# Substitutions in a minibinder against a bacterial Asp23/Gls24 family envelope stress response protein

Target sequence: MTEETKLGRIEISPAAVATLASQAVLGCYGVVGLSSPSLRHGLAEVLRRDNTRRGVEVRLVDHEIVIDLYVVIEYGTRVSEVAHNVMQNVKFNVEKALGVPVAQVNVHVQGLRVSSQD

Starting binder, 93 residues: NSLSSSELNKKIYEIMLKALLKKLPKKEQKKFTDIYNSLSIYEKAQLLYNGGDVYIKMFKAGKTALELRKAIIKSKQKRFKELGLPFKFKENQ

A model of the two together, with the target as the first chain:
Amino acid sequence: MTEETKLGRIEISPAAVATLASQAVLGCYGVVGLSSPSLRHGLAEVLRRDNTRRGVEVRLVDHEIVIDLYVVIEYGTRVSEVAHNVMQNVKFNVEKALGVPVAQVNVHVQGLRVSSQD
Amino acid sequence: NSLSSSELNKKIYEIMLKALLKKLPKKEQKKFTDIYNSLSIYEKAQLLYNGGDVYIKMFKAGKTALELRKAIIKSKQKRFKELGLPFKFKENQ
């Protein structure tokens, strides 16, 4: 990811964005974890170390940062409210931590986790 | 379930900038705004999210636009180092 300034060129790794996004999403209420979107095994995960975390994809679309999150949500929570809070929290935390604009955060619910009566 | 567009970021940044400008006398707000508007979006994000008060203090102390820009880049480099993340800046020659 690159940005031209009057003093020079800023270059930020998509992997840096993915690392912080994964940390932020795992701190959100109602999120059990991240899940790979269509992976049956770990091979693709190993091949994409630079700019992909398990369940986190970072893209540039028309020079804007777009983050896709693939999450498992806690059963018994309001899924749409959890997803909305994830979007807002991830956007804010990534923007604050790195000083970069995030145009969009998409949350893909991969499943629900049924918890015990604890 | 899409949250944001570039229009949302513009509105958020406008609100944050207005709050920051209230720390300056009215007669100085336009000059600071002109400096801010000359920044790239990555520089604006750094200024607003990470240490806006510092940049206001530098401006009050008479620092130039160039000095503020250098401070923004240096702050971003320091932040990435603290996070253990790669940051590359290729200075113009």

The binder's helices cover a hydrophobic patch around target I10, I12, L98 and V100. Its C-terminal strand pairs with target R9 and E11, and its N-terminal strand with target A103. All structures and outcomes here are computed, not measured. Each design is compared with its parent, the best design so far.

## S40A and K57A

Problem: What happens when binder S40 and K57 both become alanine?

Solution: The design comes out ahead in the prediction and becomes the parent. Loop residue A40 keeps serine's contact with target E3 and adds target T5, while binder I41 and Y42 engage E3 further. Binder position 57 has no steady contact either way, so the loop is the likelier cause, though neither substitution is isolated.

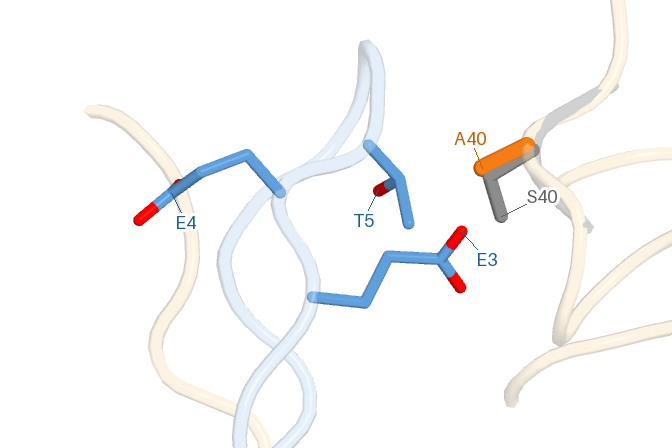
S40A beside target E3, E4 and T5, with the old side chain gray, the new one orange and target residues blue. Throughout, dashed lines are the polar contacts of just the one model drawn; the description keeps to bonds found in a majority of the models.

## S6A and I41L

Problem: How does the binder fare with S6A in its first strand and I41L in helix 3?

Solution: The modelled interaction gets weaker, and the parent stays. Binder position 6 only grazes target E64 either way. L41 keeps its backbone hydrogen bond to target E3 and rests on target P101, but no longer packs against E3, suggesting that isoleucine's branching fits better.

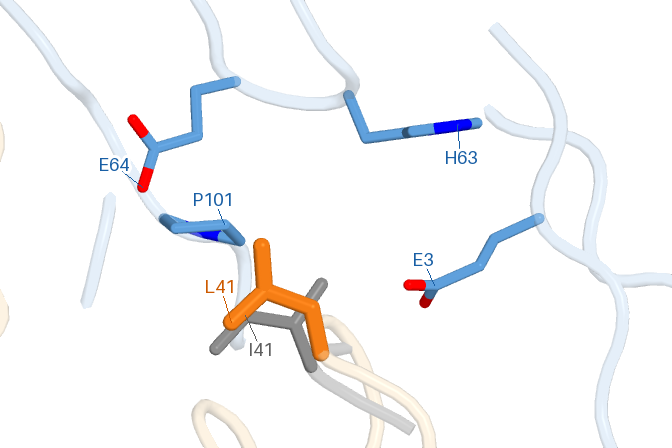
I41L with target E3, H63, E64 and P101.

## K70P and K88Q

Problem: What follows from K70P in helix 5 and K88Q in the second strand?

Solution: The design falls far behind in the prediction, with no reliable placement on the target. In the parent, K70 lies against target L7 and K88 pairs backbones with target E11. Proline lacks an amide hydrogen and may disrupt the helix, but K88Q could also contribute.

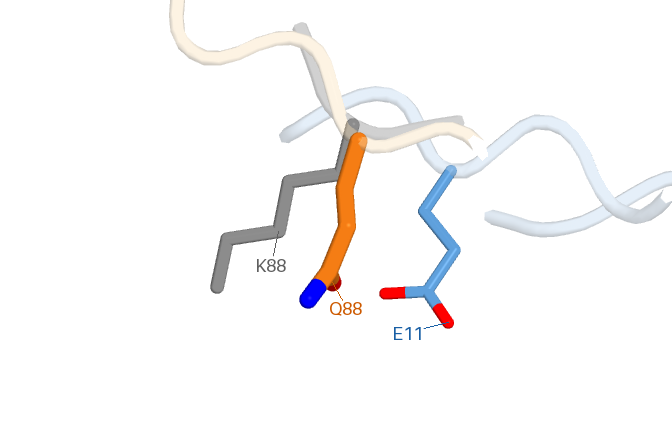
K88Q near target E11, with the variant laid onto the parent's pose.

## E7S and L66E

Problem: What do E7S in the N-terminal region and L66E in helix 5 do?

Solution: The predicted effect is positive, and both are carried forward. Where E7 has no steady contact, S7 hydrogen-bonds to target K91 and pairs backbones with target A103. The first strand shifts register, and binder N1 and S2 reach target V109 and H108. E66 packs against target L7, which leucine only brushes. Longer strand pairing plausibly helps, though the credit belongs to the pair.

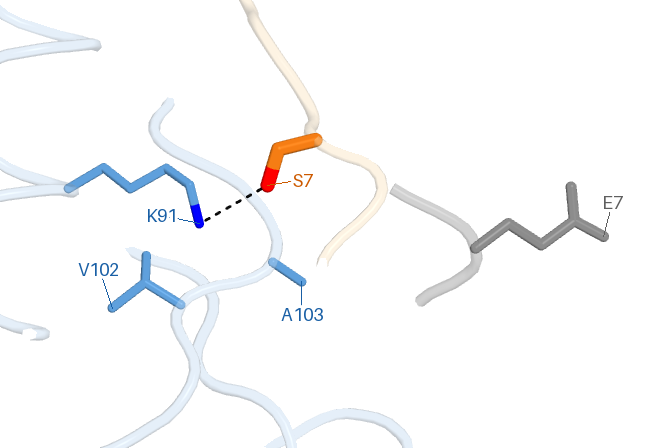
E7S with target K91, V102 and A103, the old binder laid onto the new pose.

## S5V and S38Q

Problem: How do S5V in the first strand and S38Q in helix 2 compare with the parent's serines?

Solution: This design is inferior by the score and is dropped. V5 still touches target M87 but loses serine's hydrogen bonds to target V105, and binder S7 loses its bond to target K91. Q38 turns a marginal contact with target K6 into a hydrogen bond, apparently too little compensation.

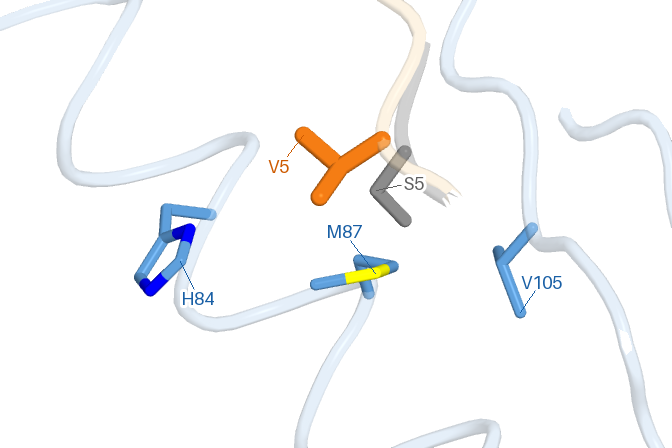
S5V with target H84, M87 and V105.

## E43D and Q46N

Problem: What if E43D and Q46N each shorten a helix 3 side chain by one carbon?

Solution: The modelled interaction gets much weaker, leaving the binder's position uncertain. The parent's E43 rests on target T5 and its Q46 on target G99. The shorter side chains may not reach, and both are less favorable in helices.

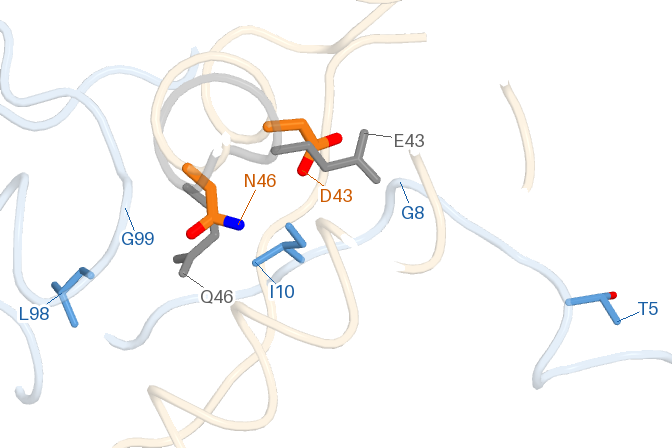
E43D and Q46N with target T5, G8, I10, L98 and G99.

## A45I and F80V

Problem: How does enlarging one side chain, A45I, combine with shrinking another, F80V?

Solution: The predicted effect is strongly negative, and no dependable complex emerges. In the parent, A45 in helix 3 sits against target G99 and V100, while F80 in helix 5 covers target I12 and L98. Isoleucine may crowd the first spot, and valine may leave a cavity at the second.

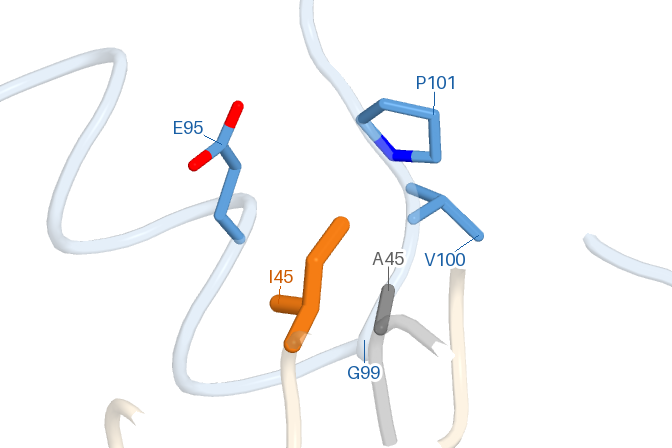
A45I with target E95, G99, V100 and P101.

## L3A and Y49R

Problem: What comes of L3A in the first strand with Y49R in helix 3?

Solution: The design is far inferior by the score and cannot be placed with confidence. The parent's L3 contacts target S80 and A83, and its Y49 lies along target E95 and K96, hydrogen-bonding to both. Alanine offers less hydrophobic surface, while arginine gives up the ring and brings positive charge near K96. Either could be responsible.

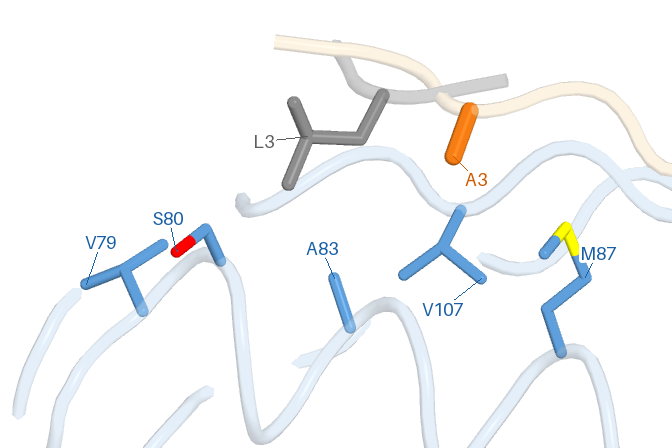
L3A with target V79, S80, A83, M87 and V107.

## Q46E and V54S

Problem: Where do Q46E in helix 3 and V54S in helix 4 leave the binder?

Solution: It is superior by the score and becomes the new parent. The contacts do not explain why. E46 only skims target L98 and G99, whereas glutamine packs against G99, and binder position 54 has no steady contact before or after. Binder I41 gains contact with target E64, but S5 and S7 lose side-chain hydrogen bonds to the target.

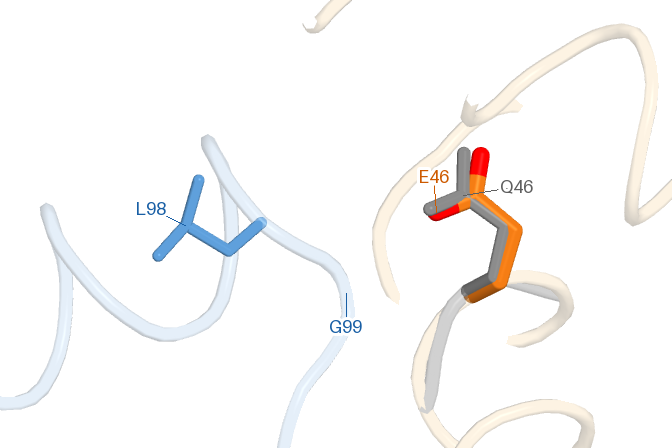
Q46E with target L98 and G99.

## S6A and A40P

Problem: What is the effect of pairing S6A with A40P in the loop before helix 3?

Solution: In the prediction, this design finishes far behind. Binder position 6 remains marginal, and P40 keeps target E3 but loses target T5. Despite new hydrogen bonds elsewhere, binder I41, Y42 and E66 lose target E64, I10 and L7, respectively. A stiffer loop may be displacing the helix.

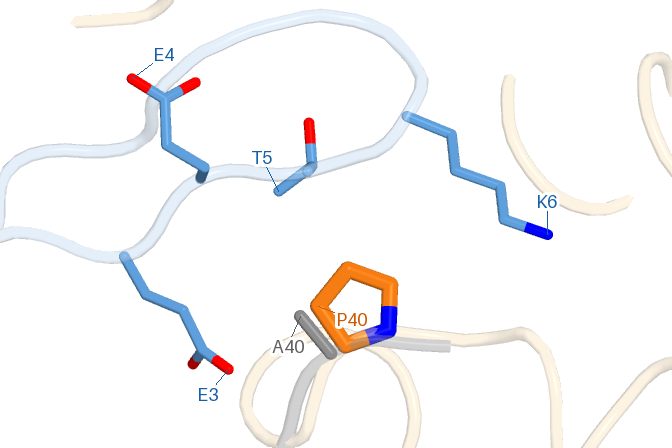
A40P with target E3, E4, T5 and K6.

## E66K and F89V

Problem: How does the binder respond to E66K in helix 5 and F89V in the second strand?

Solution: The modelled interaction weakens sharply, with no trustworthy pose. The parent's F89 spans target L7 through I10, a stretch valine is probably too small to cover. Binder E66 touches target L7, and reversing its charge near target K6 may add to the cost.

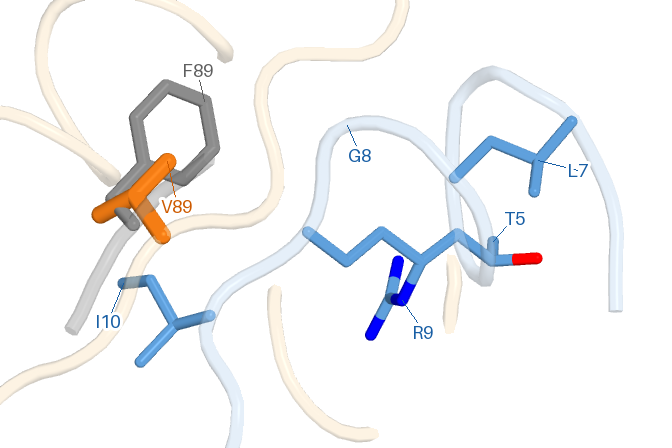
F89V with target T5, L7, G8, R9 and I10.

## N1D and S5T

Problem: What do N1D and S5T change at the binder's N-terminal end?

Solution: The predicted effect is negative. D1 loses asparagine's backbone bond to target V109, and T5 leaves target M87 and V105, only brushing target A103 and Q104. Binder S2 and L3 also lose hydrogen bonds. Although threonine generally suits strands, this pairing seems sensitive to small changes.

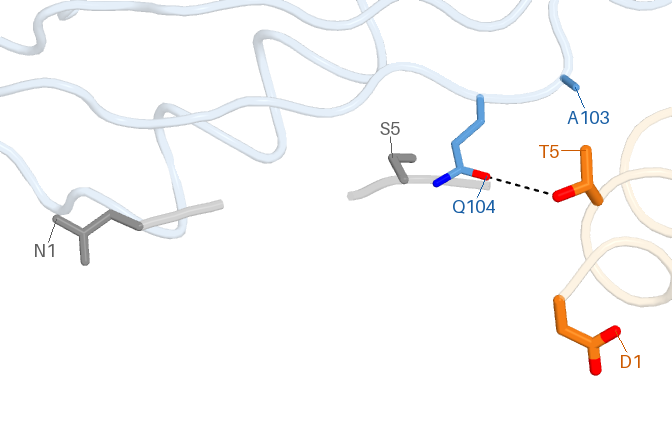
S5T and N1D with target A103 and Q104, the old binder laid onto the new pose.

## L85F and F87M

Problem: How do L85F and F87M fare in the loop after helix 5?

Solution: The design is about level in the prediction, so the parent stays. F85 covers target A16, T19 and L20, as leucine does. M87 keeps target I10 but loses target I12, and binder I41 loses target E64. The loop may tolerate these hydrophobic swaps, or their effects may cancel.

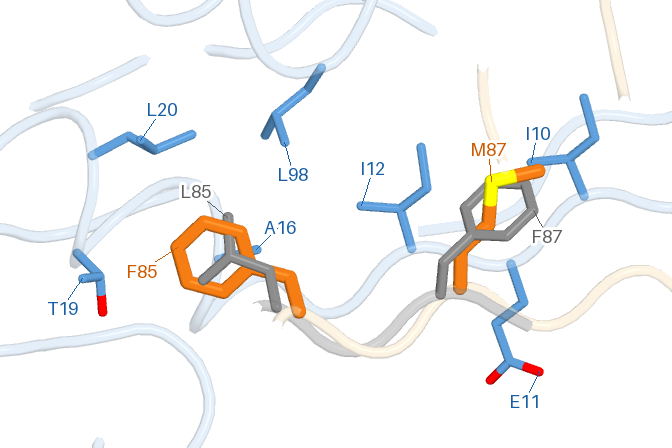
L85F and F87M with target I10, E11, I12, A16, T19, L20 and L98.

## F87W and K88R

Problem: What about F87W in that loop, with neighboring K88R?

Solution: By the score, the design is greatly inferior. R88 keeps the backbone pairing with target E11 and adds a salt bridge, while W87 retains target I10 but loses target I12. Binder I41 again loses target E64. The previous design shares these losses without a net penalty, so they are no sufficient explanation; tryptophan's bulk may matter.

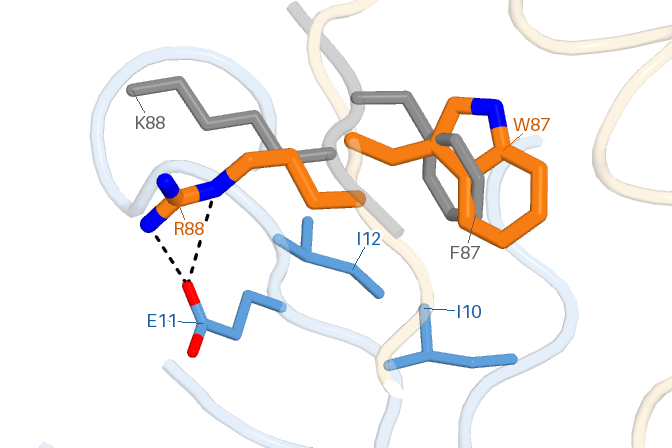
K88R and F87W with target I10, E11 and I12.

## L83E and E91D

Problem: What results from L83E in helix 5 and E91D in the second strand?

Solution: The predicted effect is large and negative, and the binding arrangement is unresolved. The parent's contacts say little, since L83 only grazes target A97, and E91 target L7 and G8. Perhaps a charge at binder position 83 disturbs the nearby hydrophobic packing.

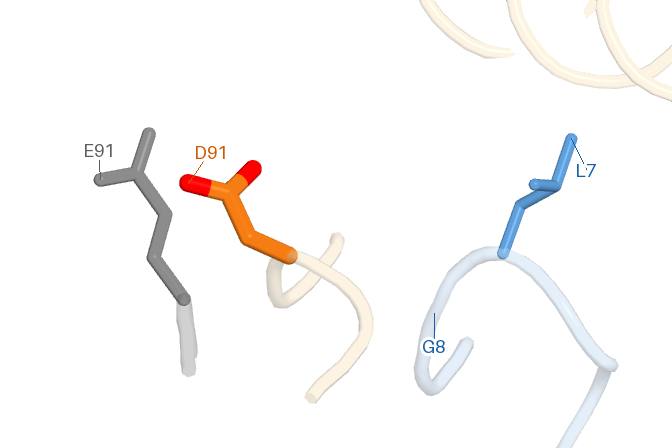
E91D with target L7 and G8.

## E43T and F89W

Problem: How does E43T in helix 3 work with F89W in the second strand?

Solution: The design comes out behind in the prediction and is not kept. W89 covers target L7 through I10 like phenylalanine, but T43 loses target T5 and scarcely reaches target E3 and I10. Binder I41 also loses target E64. These losses may outweigh the hydrogen bonds regained by binder S7 and Y42.

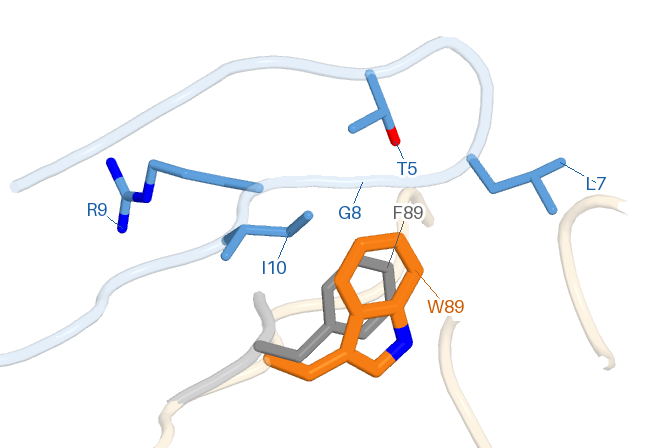
F89W with target T5, L7, G8, R9 and I10.

## What this target wants from a binder

The best design carries E7S, S40A, Q46E, V54S, K57A and L66E. It comes out far ahead of the start in the prediction, with a confidently modelled interface.

Final sequence: NSLSSSSLNKKIYEIMLKALLKKLPKKEQKKFTDIYNSLAIYEKAELLYNGGDSYIAMFKAGKTAEELRKAIIKSKQKRFKELGLPFKFKENQ

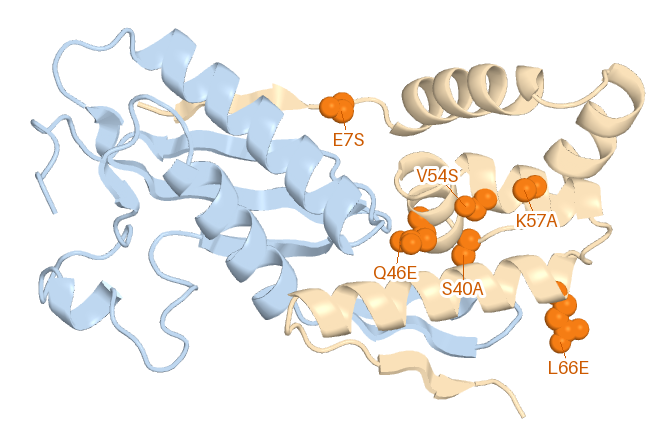
The final complex, with the target pale blue, the binder pale orange and side chains that differ from the start as orange spheres.

The predictions favor strand pairing at both ends of the binder. Its N1, L3, S5 and S7 run along target V109, V107, V105 and A103, while its K88, K90 and N92 pair with target E11, R9 and L7.

Between these strands, the favored design has aromatic side chains at binder Y42, F80, F87 and F89 over the patch around target I10 and I12, and binder Y49 against target E95 and K96. It keeps small alanines at binder positions 40 and 45, isoleucine at 41, long glutamates at 43, 46 and 66, and a hydrophobic residue at 85.

The predictions disfavor designs with proline at binder position 40 or 70, valine or threonine at 5, shorter side chains at 43, or trimmed hydrophobic residues at 3, 80 or 89. Neither design with tryptophan comes out ahead, and an added hydrogen bond or salt bridge does not ensure a predicted gain. Because the substitutions come in pairs, each single-position preference remains an inference.